# An antibody Fv against the strands of an anti-sigma factor antagonist

The binder covered a patch of β-strands and neighbouring loops on an anti-sigma factor antagonist from Alphaproteobacteria, a surface that mixes charged side chains with small and hydrophobic ones.

Target: MNHNKRFSMKYAIDSTPEKIYITIEGRLTYTDYNTFNYITNAIGEYDNQQCVIDLAEVDFIDSAGLGMLLLARDKVSKNKGQIIIKSPQGQVNKMLELSKFDTIFLIER

Starting Fv: VH: QVQLQQSGPELVKPGASVKISCKASGYFVDGFFISWVKQRPGEGPEWIGRIYMDDGEISSTGKFKDKATLTADKSSNTAYIHLSSLTSEDSAVYFCARNEGSRGLDYWGQGTTLTVSS VL: DIQMTQSPASLSASVGEAVTITCRLSENVEYRLAWYQQKQGKSPQLLVYRASELAEGVPSRFSGSGSGTQFSLKINSLQPEDFGTYYCQHSYNGLYTFGGGTKLEIK

Here is the predicted structure of the unmutated complex.
């Protein structure tokens, strides 16, 4: 069991004027807020940009992490873009369901 | 288009060390991983490990922990693999590739041939 | 360690035929399996990730399926450029292991 190996958030961003694809690995919690700001800063560069936040490699999210997704959504909406949450798994998917995020995000499972 | 350009072929003697580079270019990205893969002639690929370019954090198999050291220079978008105490078993093509977790290895370098000969 | 077995190790087929290649694993990797094509002297190229998602630019004659411990890559209506070696690769628990390969040759 390798619990202490990958607890800090990592991300990857592929951005074109039409689409920004964001992959997140590890955990998405309060301690990741400063790192997440690099993601939200990248979102604001283009109008009408599709934004995909791929959560397949995230194994834990807390309420602060849910708030970070809402911040990203607000940023995308300000630029008239569309946001998609992709592939949430396990606890992350359960948290999105319990928080009724399906009613405020497009979630592709 | 994303491109990964690797340093040229290496011919070295047993016991030596070598450092292979992998430079990412072609479009602007932020926060990405580079994986290194070994492939001996006639064999399948073998994953060595990966490095996160932003902070240098490494994930790797234990098999290579004393053989391979991964480093990164974010300012030049270049990843490196340092192979030490070389033997003939280390003769192979070494690839770098961009790694995005379960999305797979979507862009590959051209490969660097390492020959360790006595 | 998760053991992987690709089958068949090699096969021959004609242009226009369909083939199926399988990958079996000793442990459940959920959907975390990718397929690659490698032509002699070249780097591998990603075809499928997460069991069934086609990589960008990959022709629709390729399809992946399966989950857990058994996965398949199907190639419908083989083209001359499809001959080469195919590898599966899991990405479970932060490790990335390749299968032994399947060599696809022209009949």
């Amino acid at each position: 069991m390798n619990h202490n190996k990958r607890f800090s958030m990592k991300y990857a961003i592929d951005s074109t004027p039409e689409k920004i694809y964001i992959t997140i690995e590890g955990r998405l919690t309060y301690t990741d807020y400063n790192t997440f700001n690099y993601i939200t800063n990248a979102i604001g560069e283009y109008d009408n940009q599709q934004c995909v936040i791929d959560l397949a490699e995230v194994d834990f999210i807390d309420s602060a992490g849910l708030g970070m997704l809402l911040l990203a959504r607000d940023k995308v909406s300000k630029n008239k873009g569309q946001i998609i949450i992709k592939s949430p798994q396990g606890q992350v998917n359960k948290m999105l369901e319990l928080s009724k995020f399906d009613t405020i995000f497009l979630i592709e499972r | 288009q994303v491109q990964l350009q690797q340093s040229g072929p290496e011919l070295v003697k047993p016991g030596a060390s070598v450092k292979i580079s992998c430079k990412a270019s072609g479009y602007f990205v932020d926060g990405f991983f580079i994986s290194w893969v070994k492939q001996r002639p006639g064999e399948g690929p073998e994953w060595i490990g990966r490095i996160y370019m932003d902070d240098g954090e490494i994930s790797s198999t234990g098999k290579f922990k004393d053989k391979a050291t991964l480093t990164a220079d974010k300012s030049s978008n270049t990843a490196y693999i340092h192979l030490s105490s070389l033997t003939s078993e280390d003769s192979a093509v070494y690839f770098c590739a961009r790694n995005e977790g379960s999305r797979g290895l979507d862009y590959w370098g051209q490969g660097t041939t390492l020959t360790v000969s006595s | 360690d998760i053991q992987m077995t690709q089958s068949p190790a090699s096969l021959s087929a004609s242009v226009g035929e369909a083939v199926t290649i399988t990958c079996r694993l000793s442990e459940n990797v959920e959907y975390r399996l990718a397929w690659y094509q490698q032509k002699q002297g070249k780097s591998p190229q990603l075809l499928v990730y997460r069991a069934s998602e086609l990589a960008e630019g990959v022709p629709s004659r390729f399809s992946g399926s399966g989950s857990g411990t058994q996965f398949s890559l199907k190639i419908n209506s083989l083209q001359p450029e499809d001959f080469g070696t195919y590898y599966c690769q899991h990405s479970y628990n932060g490790l990335y292991t390749f299968g032994g390969g399947t060599k696809l040759e022209i009949k």

The structures were computed rather than measured, as were the binding changes, which reflect each variant's predicted interface. HC and LC mark the binder's heavy and light chains, and numbering is sequential along each chain.

## Step 1: HC D30E and LC Y31M

Relative to the start, our first working design, HC D30E with LC Y31M made a far poorer predicted binder. HC Asp30 had rested against target Tyr11 and shared a backbone hydrogen bond with target Ile13, while LC Tyr31 had hydrogen-bonded to target Gln89. The variant could not be placed reliably, and neither swap could be singled out.

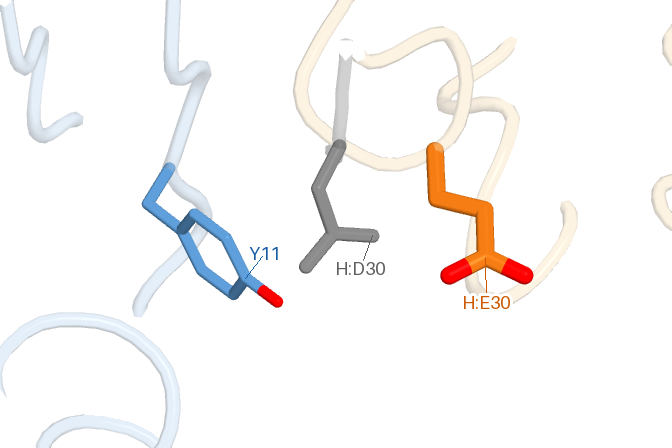
HC D30E overlaid on the earlier pose near target Tyr11, with the old side chain gray, the new one orange and the target blue. In every panel, a dashed line is a polar contact in that particular model; only those that persist from model to model count as bonds in the text.

## Step 2: HC Y52M and HC D54V

HC Y52M with HC D54V seemed highly unfavorable to modelled binding. HC Tyr52 had lain against target Lys10 and hydrogen-bonded to the backbone of target Tyr11, a residue HC Asp54 only grazed. Methionine lacks the hydroxyl, which may have contributed, but no dependable pose emerged.

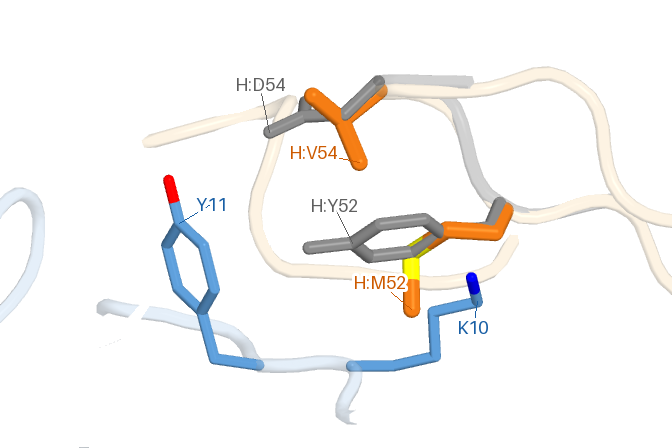
HC Y52M and HC D54V overlaid on the earlier pose, with target Lys10 and Tyr11.

## Step 3: LC R32F

With LC R32F swapped in, predicted binding ended up much weaker. The arginine had formed a salt bridge with target Glu57 and a hydrogen bond to the backbone of target Ala56. A phenyl ring can make neither, a likely reason for the loss, though the new pose was uncertain.

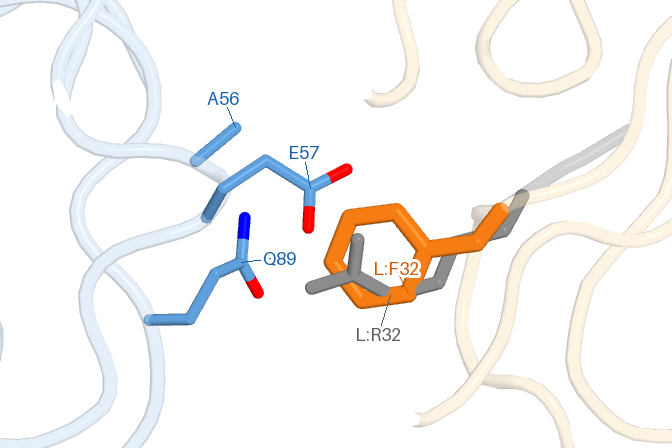
LC R32F with target Ala56, Glu57 and Gln89.

## Step 4: HC R50F and LC E53T

HC R50F with LC E53T made a far poorer computed binder than the working design. Each swap removed a salt-bridging charge: HC Arg50 had paired with target Glu25, and LC Glu53 with target Lys86. The variant had no convincing pose, and either loss could have been responsible.

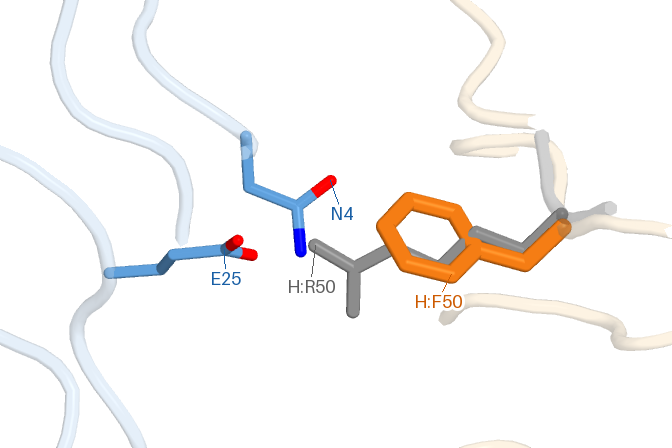
HC R50F with target Asn4 and Glu25.

## Step 5: HC E57F and HC S102T

HC E57F with HC S102T appeared very damaging to predicted binding. HC Glu57 had paired with target Lys10, and HC Ser102 had hydrogen-bonded to target Glu57. Phenylalanine drops the charge and threonine adds a branch, but without a trustworthy pose their effects remained unclear.

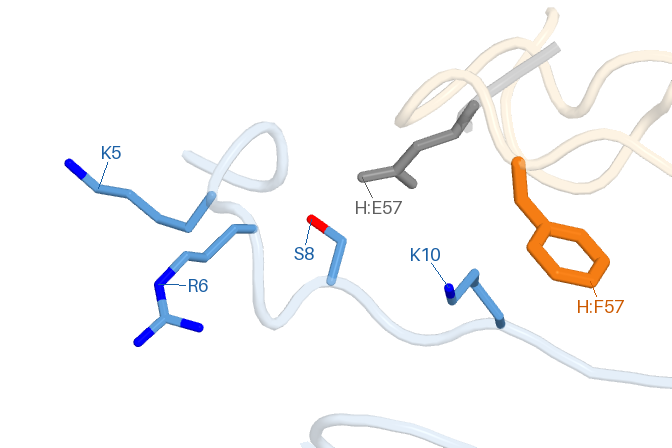
HC E57F with target Lys5, Arg6, Ser8 and Lys10.

## Step 6: HC F28Y and LC Y31K

Swapping in HC F28Y and LC Y31K left a weaker modelled binder. HC Tyr28 only skimmed the target, as phenylalanine had, and LC Lys31 lost the tyrosine's hold on target Gln89. Contacts appeared elsewhere, including a salt bridge from HC Glu57 to target Arg6, so the structure offered no clean explanation.

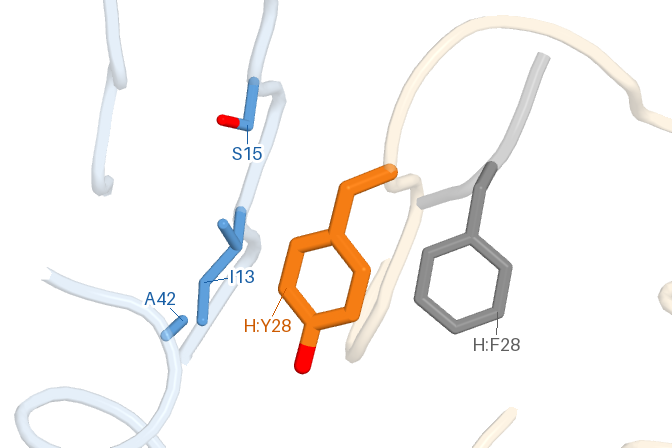
HC F28Y with target Ile13, Ser15 and Ala42.

## Step 7: HC R103Y

Relative to the working design, HC R103Y gave a poorer predicted binder. The tyrosine kept arginine's packing against target Tyr21 and even added a hydrogen bond to it. These local contacts did not explain the decline, although LC Arg50 now sat near the like charge of target Lys86.

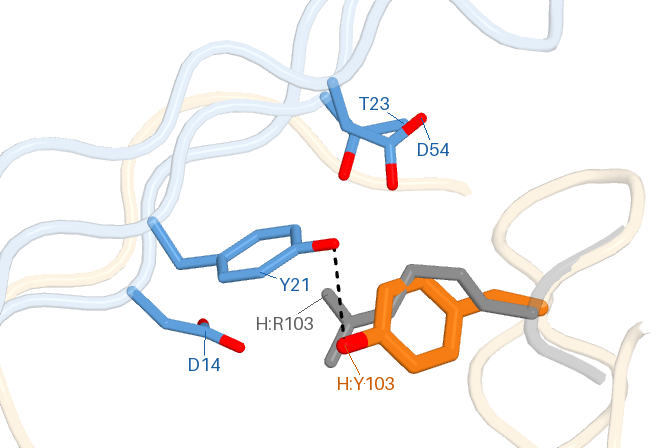
HC R103Y with target Asp14, Tyr21, Thr23 and Asp54.

## Step 8: LC R32F and LC R50N

LC R32F with LC R50N looked strongly unfavorable to computed binding. The arginines had bridged to target Glu57 and Asp54 respectively, and without them the pose was unresolved. Since LC R32F alone had already caused a large loss, this said little about the asparagine.

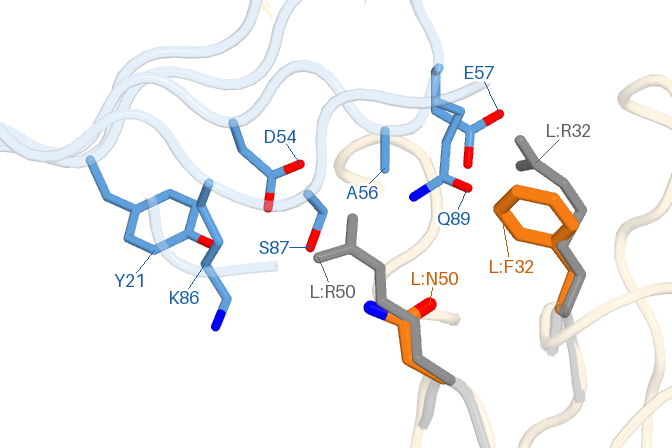
LC R32F and LC R50N overlaid on the earlier pose, with target residues including Asp54, Ala56, Glu57 and Lys86.

## Step 9: HC E100H and HC G101K

With HC E100H and HC G101K in CDR-H3, expected binding ended up far weaker. HC Glu100 had sat near the like charge of target Asp14, and HC Gly101 had brushed target Glu25 and Glu57. Both swaps suited those acids on charge alone. Perhaps the loop needed glycine's small size or flexibility, but there was no reliable pose to check.

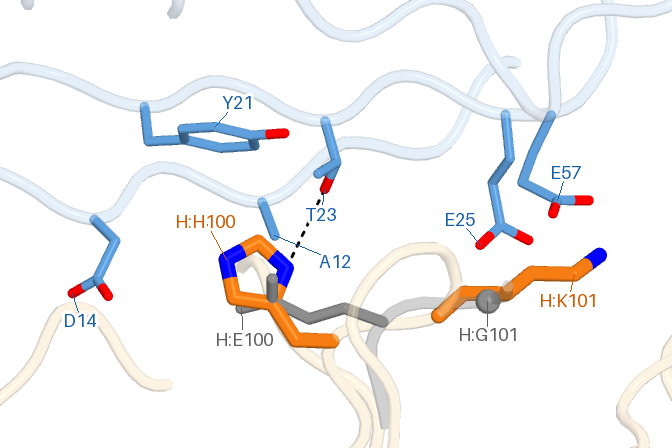
HC E100H and HC G101K with target residues including Asp14, Thr23, Glu25 and Glu57.

## Step 10: HC E100F

HC E100F made a better predicted binder and was carried forward. In place of a carboxylate near target Asp14, a ring now lay across two target strands, touching Lys10, Tyr11 and Ala12 on one and Thr23, Ile24 and Glu25 on the other. The gain probably came from burying this surface while relieving repulsion. Nearby, HC Arg103 gained a salt bridge to target Asp14, and HC Asp30 and HC Asp54 gained hydrogen bonds to target Tyr38 and Tyr11 respectively.

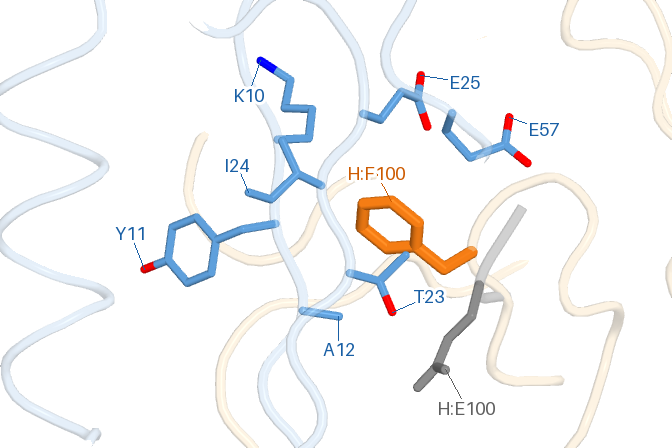
HC E100F with target residues including Lys10, Ala12, Thr23 and Glu25.

## Step 11: HC E57D and LC Y31K

In the new working design, HC E57D with LC Y31K seemed inconsequential for modelled binding and was not kept. The shorter acid still reached target Lys10. LC Lys31 gave up the tyrosine's contacts with target Ala56 and Gln89, suggesting that they mattered little in this background.

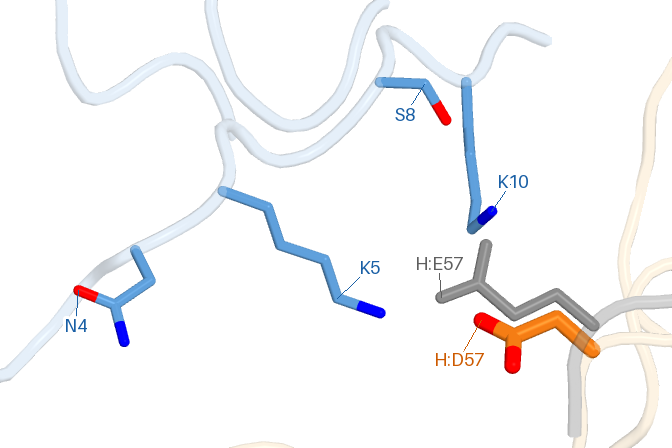
HC E57D with target Asn4, Lys5, Ser8 and Lys10.

## Step 12: HC V29F and HC R103L

Swapping in HC V29F and HC R103L produced a stronger predicted binder, which became the working design. HC Leu103 stayed against target Thr23 but shed arginine's hydrogen bond there, along with its contacts to target Asp14 and Tyr21. HC Val29 had grazed the target and HC Phe29 made no lasting contact, yet HC Phe32 now settled onto target Ala12 and Ile13. CDR-H1 may have repacked favorably, although the recent hydrogen bonds from HC Asp30 and HC Asp54 disappeared. Neither swap could be credited alone.

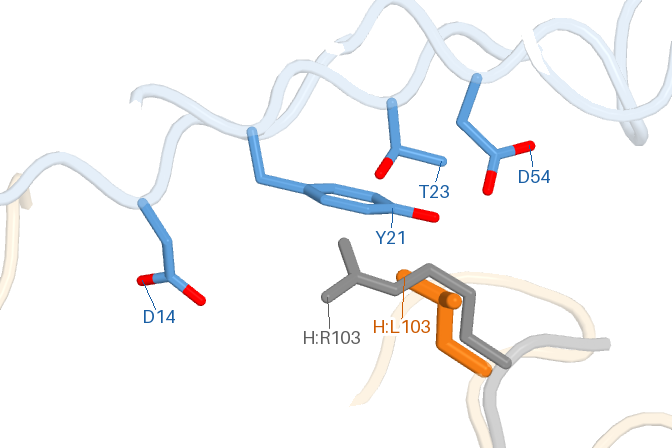
HC R103L with target Asp14, Tyr21, Thr23 and Asp54.

## Step 13: LC Y31L

Relative to the working design, LC Y31L gave an equivalent computed binder and was set aside. Leucine lost both the hydrogen bond to the target Ala56 backbone and the packing against target Gln89, again suggesting that these were dispensable by now.

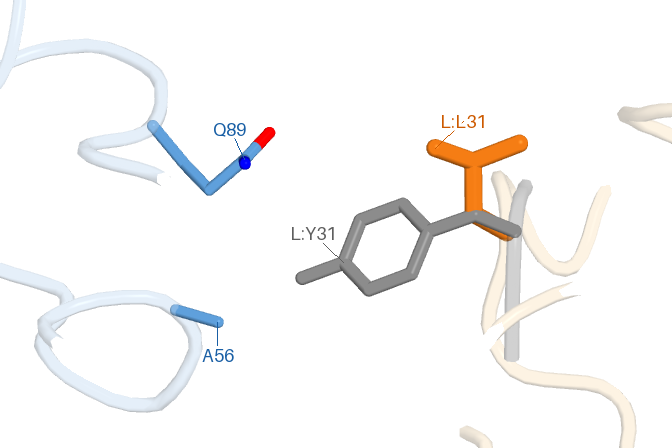
LC Y31L with target Ala56 and Gln89.

## Step 14: HC Y52H

HC Y52H appeared highly unfavorable to predicted binding. Histidine preserved the hydrogen bond to the target Tyr11 backbone but no longer lay against target Lys10. The pose shifted, and HC Phe28 and HC Phe32 lost their packing on that strand. The larger tyrosine ring had probably helped seat the binder.

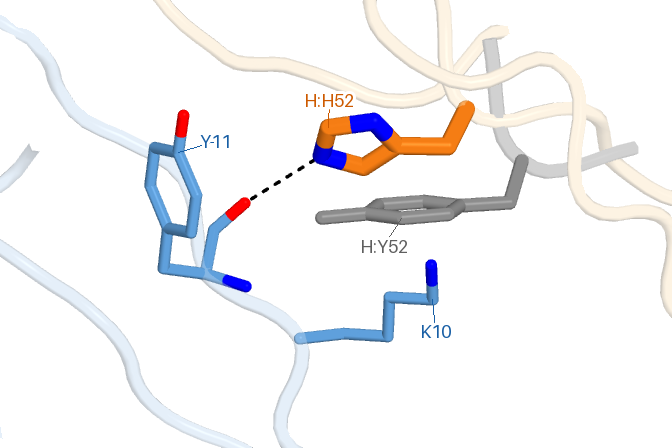
HC Y52H with target Lys10 and Tyr11.

## Step 15: HC F28L and HC Y52F

With HC F28L and HC Y52F swapped in, modelled binding ended up weaker. HC Phe52 did the reverse of histidine, staying against target Lys10 while losing the hydrogen bond. The missing hydroxyl plausibly mattered, but HC Leu28 and HC Phe32 also loosened from target Ile13, so the cause was not isolated.

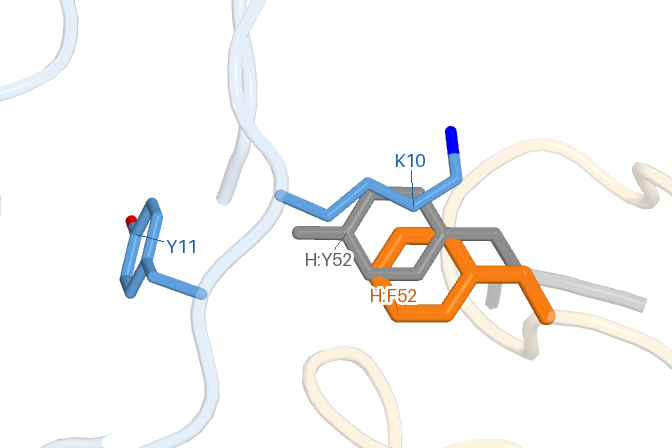
HC Y52F with target Lys10 and Tyr11.

## Step 16: HC F28Y

HC F28Y made an equivalent predicted binder and was not retained. Both this position and HC Phe32 lost their packing against target Ile13, which implied that those contacts contributed little.

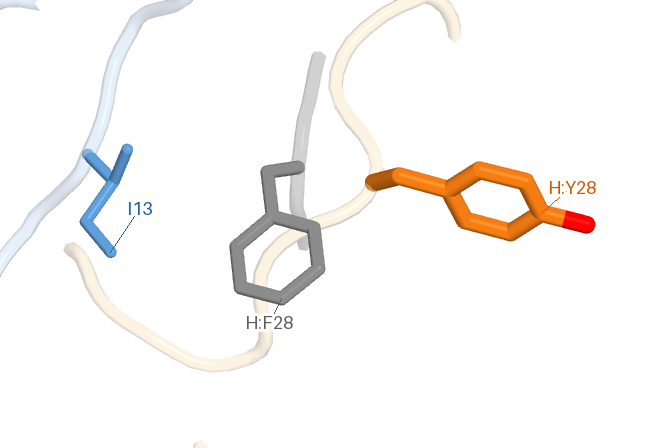
HC F28Y with target Ile13.

## What this target wanted

The best design carried HC V29F, HC E100F and HC R103L. It was predicted to bind far better than the start, with moderate confidence in its interface.

Final Fv: VH: QVQLQQSGPELVKPGASVKISCKASGYFFDGFFISWVKQRPGEGPEWIGRIYMDDGEISSTGKFKDKATLTADKSSNTAYIHLSSLTSEDSAVYFCARNFGSLGLDYWGQGTTLTVSS VL: DIQMTQSPASLSASVGEAVTITCRLSENVEYRLAWYQQKQGKSPQLLVYRASELAEGVPSRFSGSGSGTQFSLKINSLQPEDFGTYYCQHSYNGLYTFGGGTKLEIK

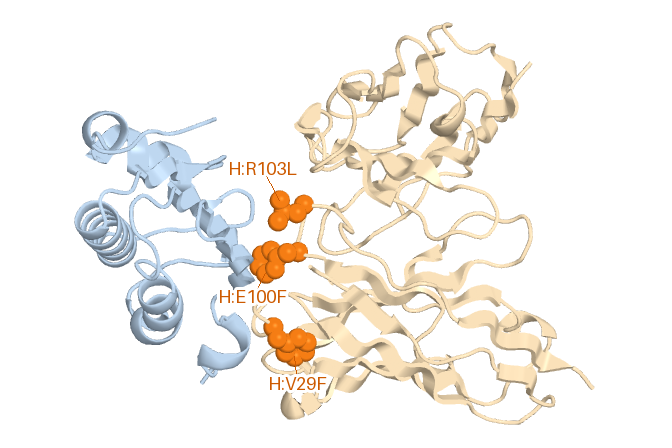
The final complex, with the target pale blue, the binder pale orange and side chains that differ from the start as orange spheres.

The predictions favored a hydrophobic centre ringed by complementary charges. The clearest preferences were phenylalanine at HC 100, spanning two strands; tyrosine at HC 52, offering both packing and a hydrogen bond; and arginine at LC 32, facing target Glu57. HC Phe29 and HC Leu103 were favored as a pair.

They also favored an acid at HC 57 for target Lys10, with either length apparently serving. Paired swaps gave more tentative support to keeping HC Gly101 and the salt bridges from HC Arg50 and LC Glu53. LC 31 and HC 28 tolerated some change in the later designs. The swaps to avoid, by these predictions, were aromatic rings in place of the charges facing target Glu57, Glu25 and Lys10, smaller side chains at HC 52, and tyrosine at HC 103.